# Substitutions in a nanobody against a DUF2237 domain-containing protein

The target, a DUF2237 domain-containing protein from Dothideomycetes: MSKSLNVLKQPLALHSTSPMTGYLRTGYCEVPASDFGNHSIAAEVTEEFLDFSARQGNDLRPIPGMKGGCKWCLCASRWLEAFQAKDREPAGEKIVPKVWLGATNEKALGKVRLEDLRGFAVDGDKQ

The starting nanobody binder, numbered sequentially rather than by an antibody scheme: DVQLQASGGGSVQAGGSLRLSCVASQNIFSAESVGWYRQVPGSQRERVALIIFEYTDYAGSVEGRFTISRDNAKNSIYLQMNNLKPEDSAVYYCRASFFKNYWGQGTQVTVSS

Here is the predicted structure of the unmutated complex.
């Protein structure tokens, strides 16, 4: 069980064990001090995100089974990169992964605004 | 910031071996992915080998001949290149992906027939 808080200041929920995700490979989007990349965003990626992020040098597709619909603990800056690019990309908002606020580590708030995450949240104010 | 220093290139005859090294200035453990790319003049860089978390991936042209590895104690990654072919001649670059992309300066590999 995680002792970290999510962006709603509640206990951090599990994101995914299939595929196994998280910087510590526990399925939680934990962000220990050693996680320089800040893998805090509990995302559901799209094919459009995977293509976009690969073009930005963040190619996740070599991960076995990685495809649109997969849950993944994304680096906060890579989520933000997609969010900021959505209005100039042909695929529009489809490049921005949906997020689970209940599984997104509170340390994401150092890089992204809660309001922006809410716009792409599947769980709203729930865990 | 992260600085990457690649070394180990050189000239060898076809069939030979080389081991490339890349030392990071920071804890490479926090990188989401690390890898080796190569570039021949006039072409785009191509990915040769990748470690992403617990997974590895290789370009088809090098599979079975090249092995990427990581030594966390030395903040280093390596590329063991066996059974080298003239087609493997290129500048080899190490790379780390964190919140952004970091590249080493490159090391030349030349394989003569």
């Amino acid at each position: 069980m995680s002792k970290s808080l999510n962006v709603l200041k509640q206990p951090l929920a599990l994101h995914s064990t299939s595929p196994m995700t998280g910087y510590l490979r526990t399925g939680y989007c934990e962000v220990p001090a050693s996680d320089f990349g800040n893998h805090s965003i509990a995302a559901e990626v799209t094919e459009e995100f995977l293509d976009f992020s690969a073009r930005q040098g963040n190619d996740l597709r070599p991960i076995p089974g990685m495809k649109g619909g997969c849950k993944w603990c994304l680096c906060a800056s890579r989520w933000l990169e997609a969010f900021q690019a959505k209005d100039r990309e042909p695929a529009g908002e489809k490049i921005v992964p949906k997020v689970w606020l209940g599984a997104t580590n509170e340390k994401a708030l150092g890089k992204v605004r809660l309001e922006d995450l809410r716009g792409f949240a599947v769980d709203g104010d729930k865990q | 910031d992260v600085q990457l220093q690649a070394s180990g290139g050189g000239s060898v005859q076809a069939g030979g071996s080389l081991r490339l090294s890349c030392v990071a200035s920071q804890n490479i453990f926090s990188a989401e992915s690390v890898g080796w790319y190569r570039q021949v003049p006039g072409s785009q860089r191509e990915r040769v080998a990748l470690i992403i978390f617990e997974y590895t991936d290789y370009a088809g042209s090098v599979e079975g001949r090249f092995t990427i590895s990581r030594d966390n104690a030395k903040n280093s990654i390596y590329l063991q290149m066996n059974n080298l072919k003239p087609e493997d001649s290129a500048v080899y670059y190490c790379r780390a992906s964190f919140f952004k992309n970091y590249w080493g300066q490159g090391t030349q590999v030349t394989v003569s027939s």

All structures and binding effects here were computed, not measured, and may be mistaken.

1. With aspartate in place of Ser30, glycine in place of Phe53, arginine in place of Ser97 and aspartate in place of Asn101, the binder was predicted to bind far more weakly. Ser30 (CDR1) had rested against target Phe36, and Phe53 (CDR2) against target Arg25 and Trp72. Ser97 and Asn101 (CDR3) had hydrogen-bonded to target Arg78. No reliable pose remained, although lost ring packing and repulsion between arginines were plausible causes. The starting design stayed the running best.

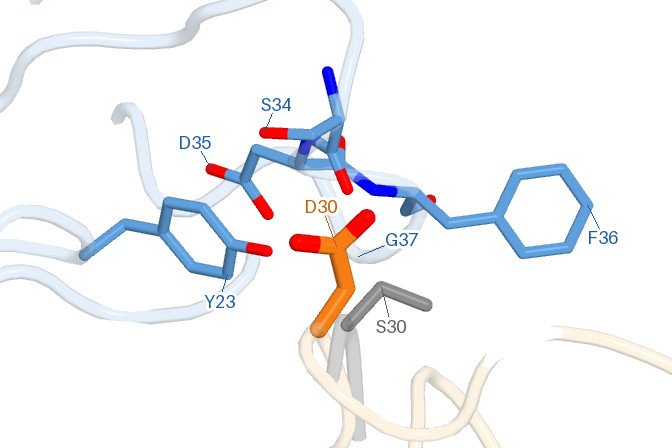
Aspartate in place of Ser30, overlaid on the earlier pose near target Asp35 and Phe36, with the old side chain gray, the new orange and target residues blue. Throughout, dashed lines are the polar contacts of just the one model drawn; a bond that most other predictions lack is treated as absent in the text.

2. The modeled complex suggested that threonine in place of Arg95 and serine in place of Asn101, both in CDR3, left binding about unchanged. Arg95's hydrogen bond to the backbone of target Gly57 disappeared. Ser101 bonded there instead of to target Gln56 and kept the bond to Arg78, so a small hydroxyl may have compensated. Neither substitution was kept.

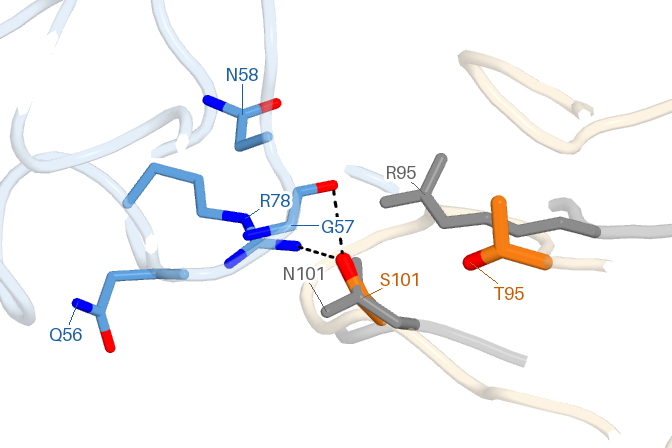
Serine in place of Asn101 and threonine in place of Arg95, with target Gln56, Gly57 and Arg78.

3. In CDR1 and CDR3, aspartate in place of Glu32 and alanine in place of Phe98 were predicted to strengthen binding. Glu32 had merely lain against target His39, whereas the shorter aspartate also hydrogen-bonded to it. Phe98 had only grazed the target, and Ala98 bonded through its backbone to target Arg78. Either new bond could have helped, and the pair became part of the running best.

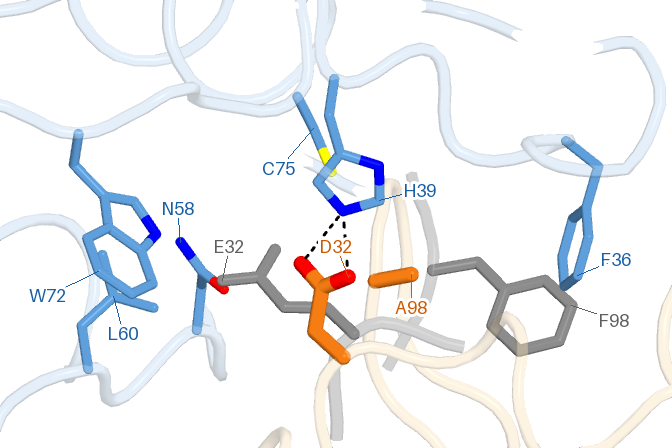
Aspartate in place of Glu32 and alanine in place of Phe98, with target Phe36, His39 and Cys75.

4. Following the introduction of valine in place of Phe53 and phenylalanine in place of Ser97, predicted binding was far weaker, and no dependable pose emerged. Phe53 had covered target Ile63 and Trp72, a span valine probably could not match. Ser97 had linked target Arg78 and the Gly57 backbone through hydrogen bonds, which a phenyl ring cannot do. Both substitutions were dropped.

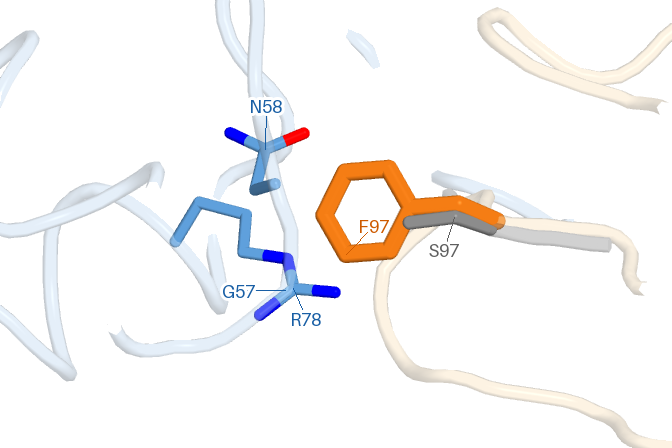
Phenylalanine in place of Ser97, overlaid on the earlier pose near target Gly57 and Arg78.

5. Modeling suggested that leucine in place of Ile52 and valine in place of Asp57, both in CDR2, made little difference to binding. Leucine met the same nonpolar target residues as isoleucine: Leu60, Pro62 and Ile63. Val57 brushed target Pro62, while binder Leu50 lost contact with it. The patch apparently accepted either isomer, and the running best stood.

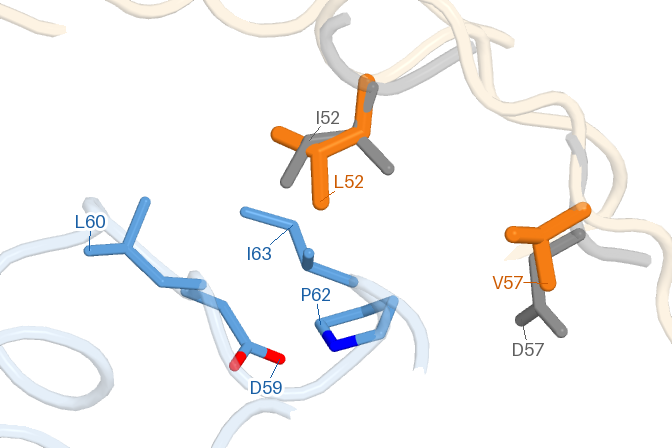
Leucine in place of Ile52 and valine in place of Asp57, with target Leu60, Pro62 and Ile63.

6. Across CDR1 and CDR2, tryptophan in place of Ala31, valine in place of Leu50, tyrosine in place of Phe53 and leucine in place of Tyr55 greatly weakened predicted binding. Ala31 had skimmed target Phe36, while the other three had covered target Pro62, Ile63, Pro64 and Trp72. Crowding at position 31 or thinner nonpolar packing might have been responsible, but no trustworthy pose showed which. The set was discarded.

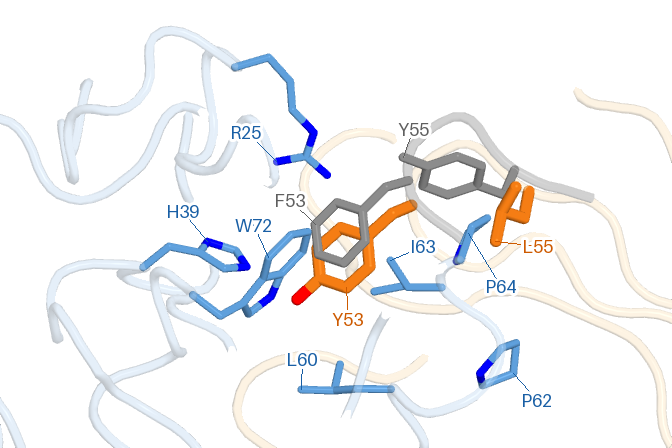
Tyrosine in place of Phe53 and leucine in place of Tyr55, with target Ile63, Pro64 and Trp72.

7. With phenylalanine in place of Gln26 (CDR1) and tryptophan in place of Asn101, the binder was expected to bind more weakly. Position 26 lost its faint contact with target Phe36. Trp101 lay against target Gly57 but made neither of asparagine's hydrogen bonds, to the Gln56 backbone and Arg78. Binder Ser97 also lost its bond to that arginine, suggesting that the bulky ring disturbed a polar network. Neither change was retained.

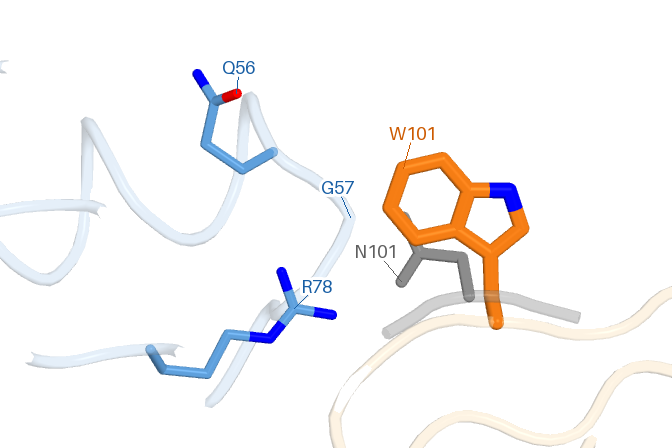
Tryptophan in place of Asn101, with target Gln56, Gly57 and Arg78.

8. The model indicated that lysine in place of Tyr55 and glutamine in place of Asn101 loosened binding greatly, leaving no credible pose. Tyr55 had lain on target Ile63 and Pro64, a nonpolar surface likely to suit a ring better than a flexible, charged chain. Glutamine preserved the amide, but its extra length may have misplaced it beside target Gln56 and Arg78. The running best was unchanged.

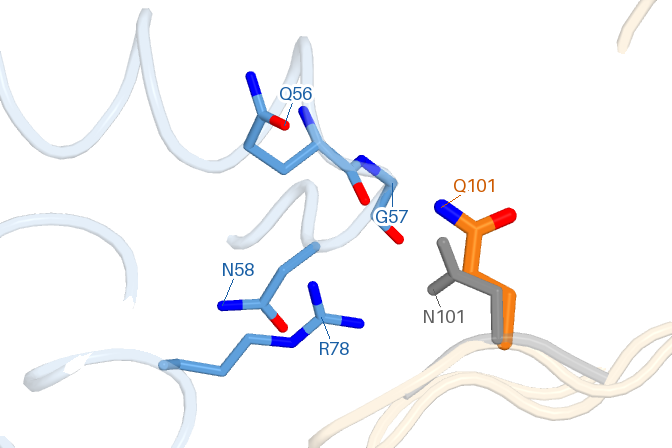
Glutamine in place of Asn101, overlaid on the earlier pose near target Gln56 and Arg78.

9. In CDR1 and CDR2, asparagine in place of Ser30 and glycine in place of Phe53 sharply weakened predicted binding. Ser30 had fitted against target Tyr23 and Phe36, and glycine left no side chain to cover target Ile63 and Trp72. As in step 1, a variant with Gly53 could not be placed reliably, though position 30 had changed both times too. The pair was set aside.

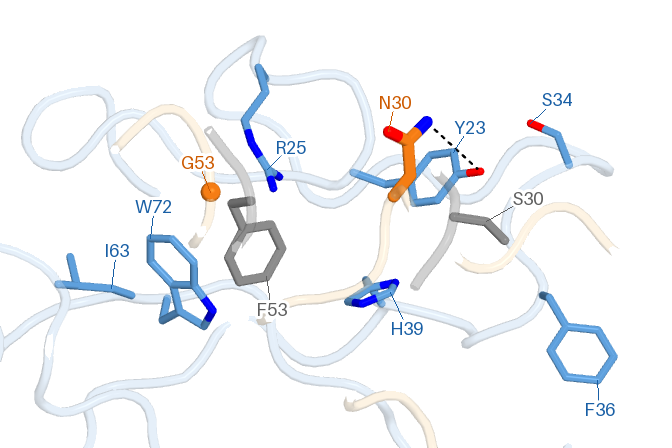
Asparagine in place of Ser30 and glycine in place of Phe53, with target Tyr23, Phe36, Ile63 and Trp72.

10. Given tyrosine in place of both Phe53 and Phe99 (CDR3), the binder was predicted to bind about as strongly as before. Tyr53 still covered target Ile63 and Trp72. Tyr99 preserved the contact with target Phe36 and the backbone bond to Ser77, and also reached Gly37. Neither was adopted, but the tolerance of Tyr53 suggested that the loss in step 6 involved the other substitutions.

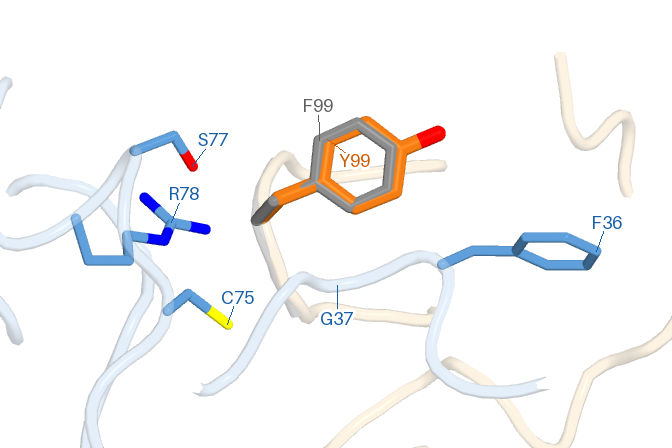
Tyrosine in place of Phe99, with target Phe36, Gly37 and Ser77.

11. Modeling suggested that glutamate in place of Asp32 and leucine in place of Tyr55 loosened binding greatly, with no convincing pose. The former removed the aspartate bonded to target His39, and the latter the ring on target Ile63 and Pro64. Because the starting design had docked with Glu32, suspicion fell on Leu55, also present in step 6, without isolating it. Both were discarded.

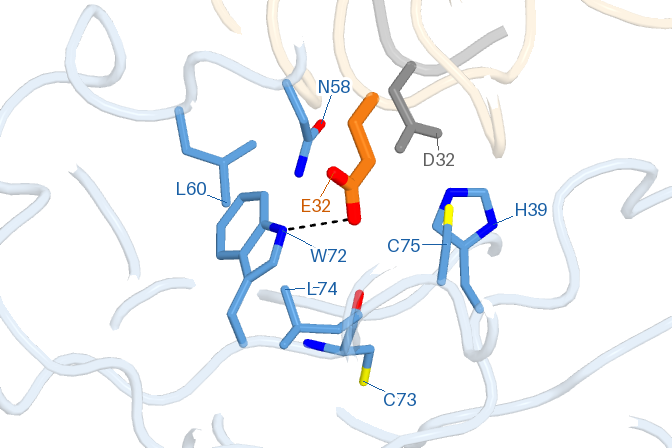
Glutamate in place of Asp32, with target His39, Leu60 and Trp72.

12. In CDR1 and CDR2, isoleucine in place of Ser30 and arginine in place of Phe53 weakened predicted binding. Ile30 touched target Ser34 rather than Tyr23 and Phe36. Arg53 still met target Trp72 but lost Ile63 and brought its positive charge close to target Arg25. Repulsion and poorer packing probably both counted, and the running best stood.

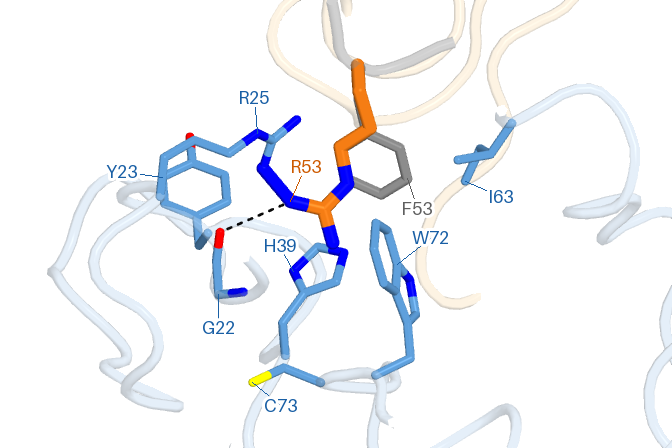
Arginine in place of Phe53, with target Arg25, Ile63 and Trp72.

13. With tyrosine in place of Phe53 and aspartate in place of Phe99, the binder was predicted to bind more strongly. Tyr53 reached target Arg25 as well as Ile63 and Trp72. Asp99 made only glancing contacts, while binder Tyr102 settled against target Phe36. This variant differed from that of step 10 only at position 99, which pointed to the aspartate. Its charge may have complemented target Arg78, now close to binder Arg95, although no salt bridge appeared. Both substitutions were carried forward.

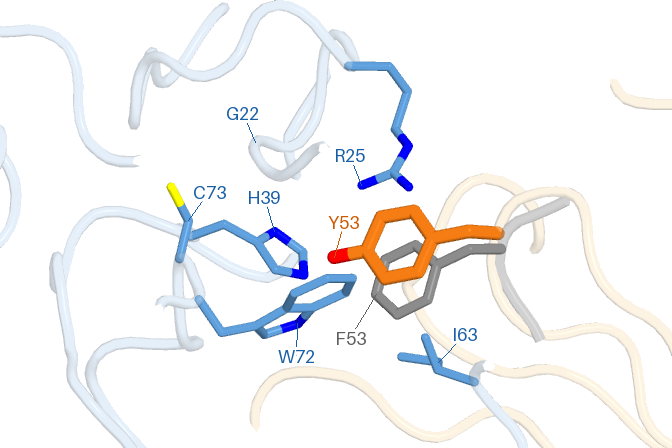
Tyrosine in place of Phe53, with target Arg25, Ile63 and Trp72.

14. The model indicated that tyrosine in place of Asp32, phenylalanine in place of Tyr55, serine in place of Arg95 and aspartate in place of Asn101 loosened binding greatly. Together they altered the hydrogen-bond partners of target His39, Gln56, Gly57 and Arg78, and took the hydroxyl from the ring on target Ile63 and Pro64. Without a reliable pose, the causes could not be separated. None was kept.

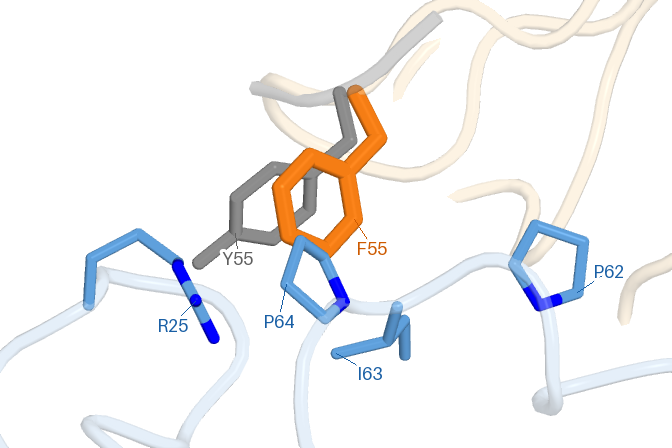
Phenylalanine in place of Tyr55, overlaid on the earlier pose near target Ile63 and Pro64.

15. In CDR1 and CDR2, methionine in place of Ile28 and glycine in place of Glu54 strengthened predicted binding. Ile28 had touched target Phe36, Glu54 had formed a salt bridge with target Arg25, and neither replacement made a steady contact. These losses did not explain the gain, though glycine might have eased the loop's conformation. Both entered the running best.

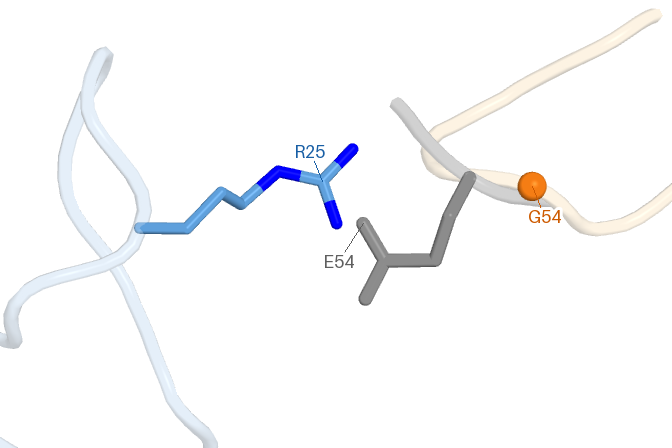
Glycine in place of Glu54, with target Arg25.

16. With asparagine in place of Ser30 and histidine in place of Tyr53, the binder was expected to bind more weakly. Ser30 had by now been hydrogen-bonding to target Asp35 and the backbone of Phe36 and Gly37, and Asn30 traded all this for a bond to target Tyr23. His53 preserved tyrosine's packing and added a bond to target Arg25, so position 30 seemed the likelier cause. The pair was dropped.

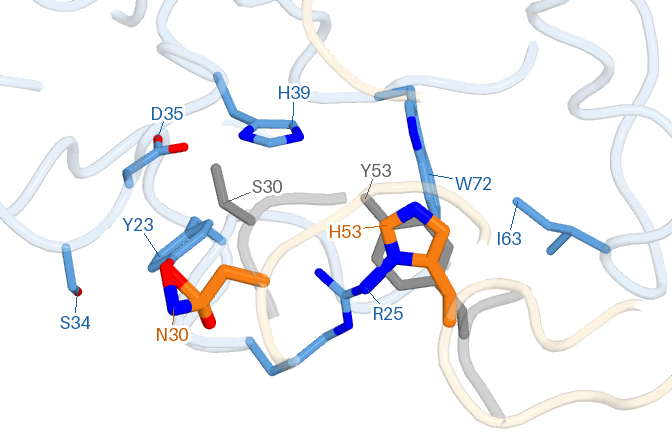
Asparagine in place of Ser30 and histidine in place of Tyr53, with target Tyr23, Arg25, Asp35 and Trp72.

17. The modeled complex suggested that glutamate in place of Asp32 and phenylalanine in place of Ala98, reversing step 3, loosened binding greatly. Glu32 touched target His39 without hydrogen-bonding, and binder Ser30 lost its bonds to target Asp35 and Phe36. Phe98 retained alanine's packing on target Phe36 and its backbone bond to Arg78. The damage thus appeared to center on CDR1, although either larger side chain could have caused it. The running best stood.

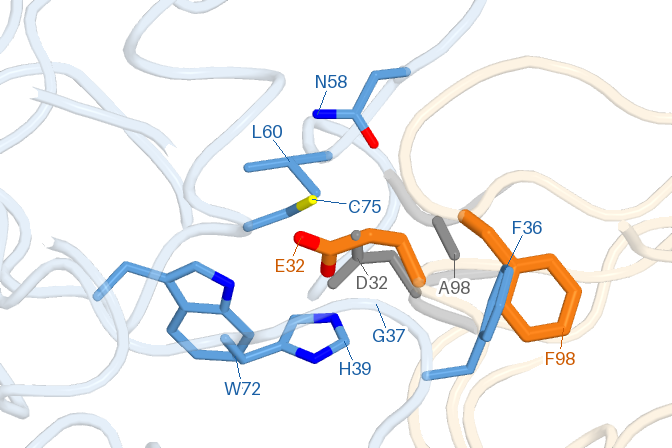
Glutamate in place of Asp32 and phenylalanine in place of Ala98, with target Phe36 and His39.

18. Across CDR1 and CDR2, glutamate in place of Phe29, methionine in place of Val34, leucine in place of Thr56 and glutamate in place of Asp57 strengthened predicted binding. Glu29 only grazed target Tyr23, where phenylalanine had packed, and positions 34 and 56 still made no steady contact. The longer Glu57 reached target Pro62. Elsewhere, Met28 met target Phe36, and the backbones of Asp99 and Lys100 bonded to target Ser77 and Arg78, respectively, while Ser30 lost its bonds to target Asp35 and Gly37. The benefit may have been a general resettling of the loops, and all four substitutions were kept.

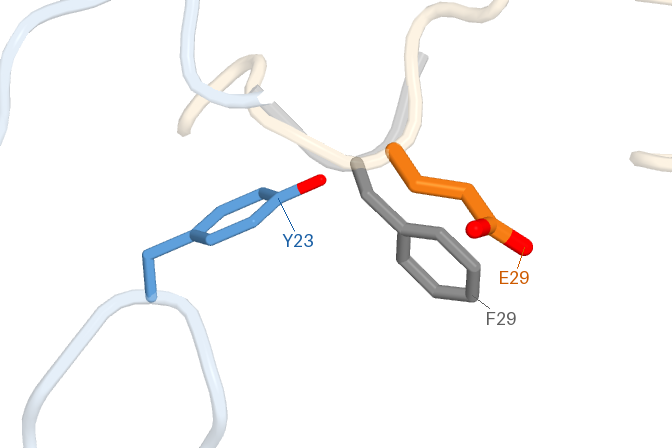
Glutamate in place of Phe29, with target Tyr23.

19. With glutamate in place of Met28, tyrosine in place of Ser30, arginine in place of Ser97 and aspartate in place of Ala98, predicted binding was far weaker and no dependable pose remained. Met28, Ser30 and Ala98 had all touched target Phe36, where added charge or bulk was probably unwelcome. Arg97 again put a positive charge where serine had bonded to target Arg78. The set was discarded.

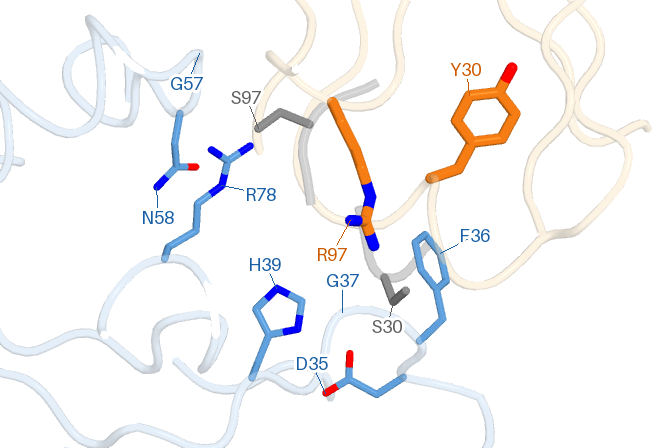
Tyrosine in place of Ser30 and arginine in place of Ser97, overlaid on the earlier pose near target Phe36 and Arg78.

The best design overall came from step 18 and combined the substitutions of steps 3, 13, 15 and 18. Its interface was modeled with confidence, and it was predicted to bind far more strongly than the starting nanobody.

Its sequence: DVQLQASGGGSVQAGGSLRLSCVASQNMESADSMGWYRQVPGSQRERVALIIYGYLEYAGSVEGRFTISRDNAKNSIYLQMNNLKPEDSAVYYCRASADKNYWGQGTQVTVSS

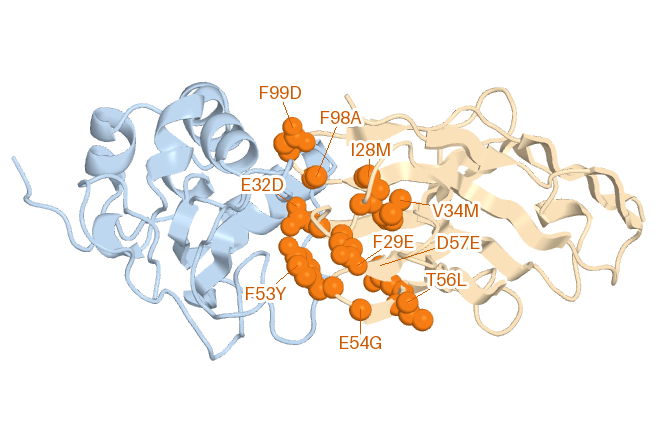
The whole final complex, with the target pale blue, the binder pale orange and side chains differing from the start as orange spheres.

The predictions favored nonpolar cover for target Leu60, Pro62, Ile63, Pro64 and Trp72, supplied by binder Leu50, isoleucine or leucine at 52, phenylalanine or tyrosine at 53, and Tyr55. Beside this patch, framework Arg47 paired with target Asp59. Around target Phe36 and His39 they favored short side chains, namely Ser30, Ala98 and a hydrogen-bonding Asp32, with Val2, Met28 and Tyr102 also packing against Phe36. Target Gln56, Gly57, Ser77 and Arg78 were best served by compact polar residues, Ser97 and Asn101, together with CDR3 backbone bonds and aspartate at 99. Binder Arg95's bond to target Gly57 and Glu54's salt bridge to target Arg25 appeared dispensable.

Although most substitutions were tested only in combination, the predictions argued against enlarging Ser30 or Ser97, placing a bulky ring at 101, removing the ring at 53 or replacing Tyr55. They also disfavored adding positive charge beside target Arg25 or Arg78.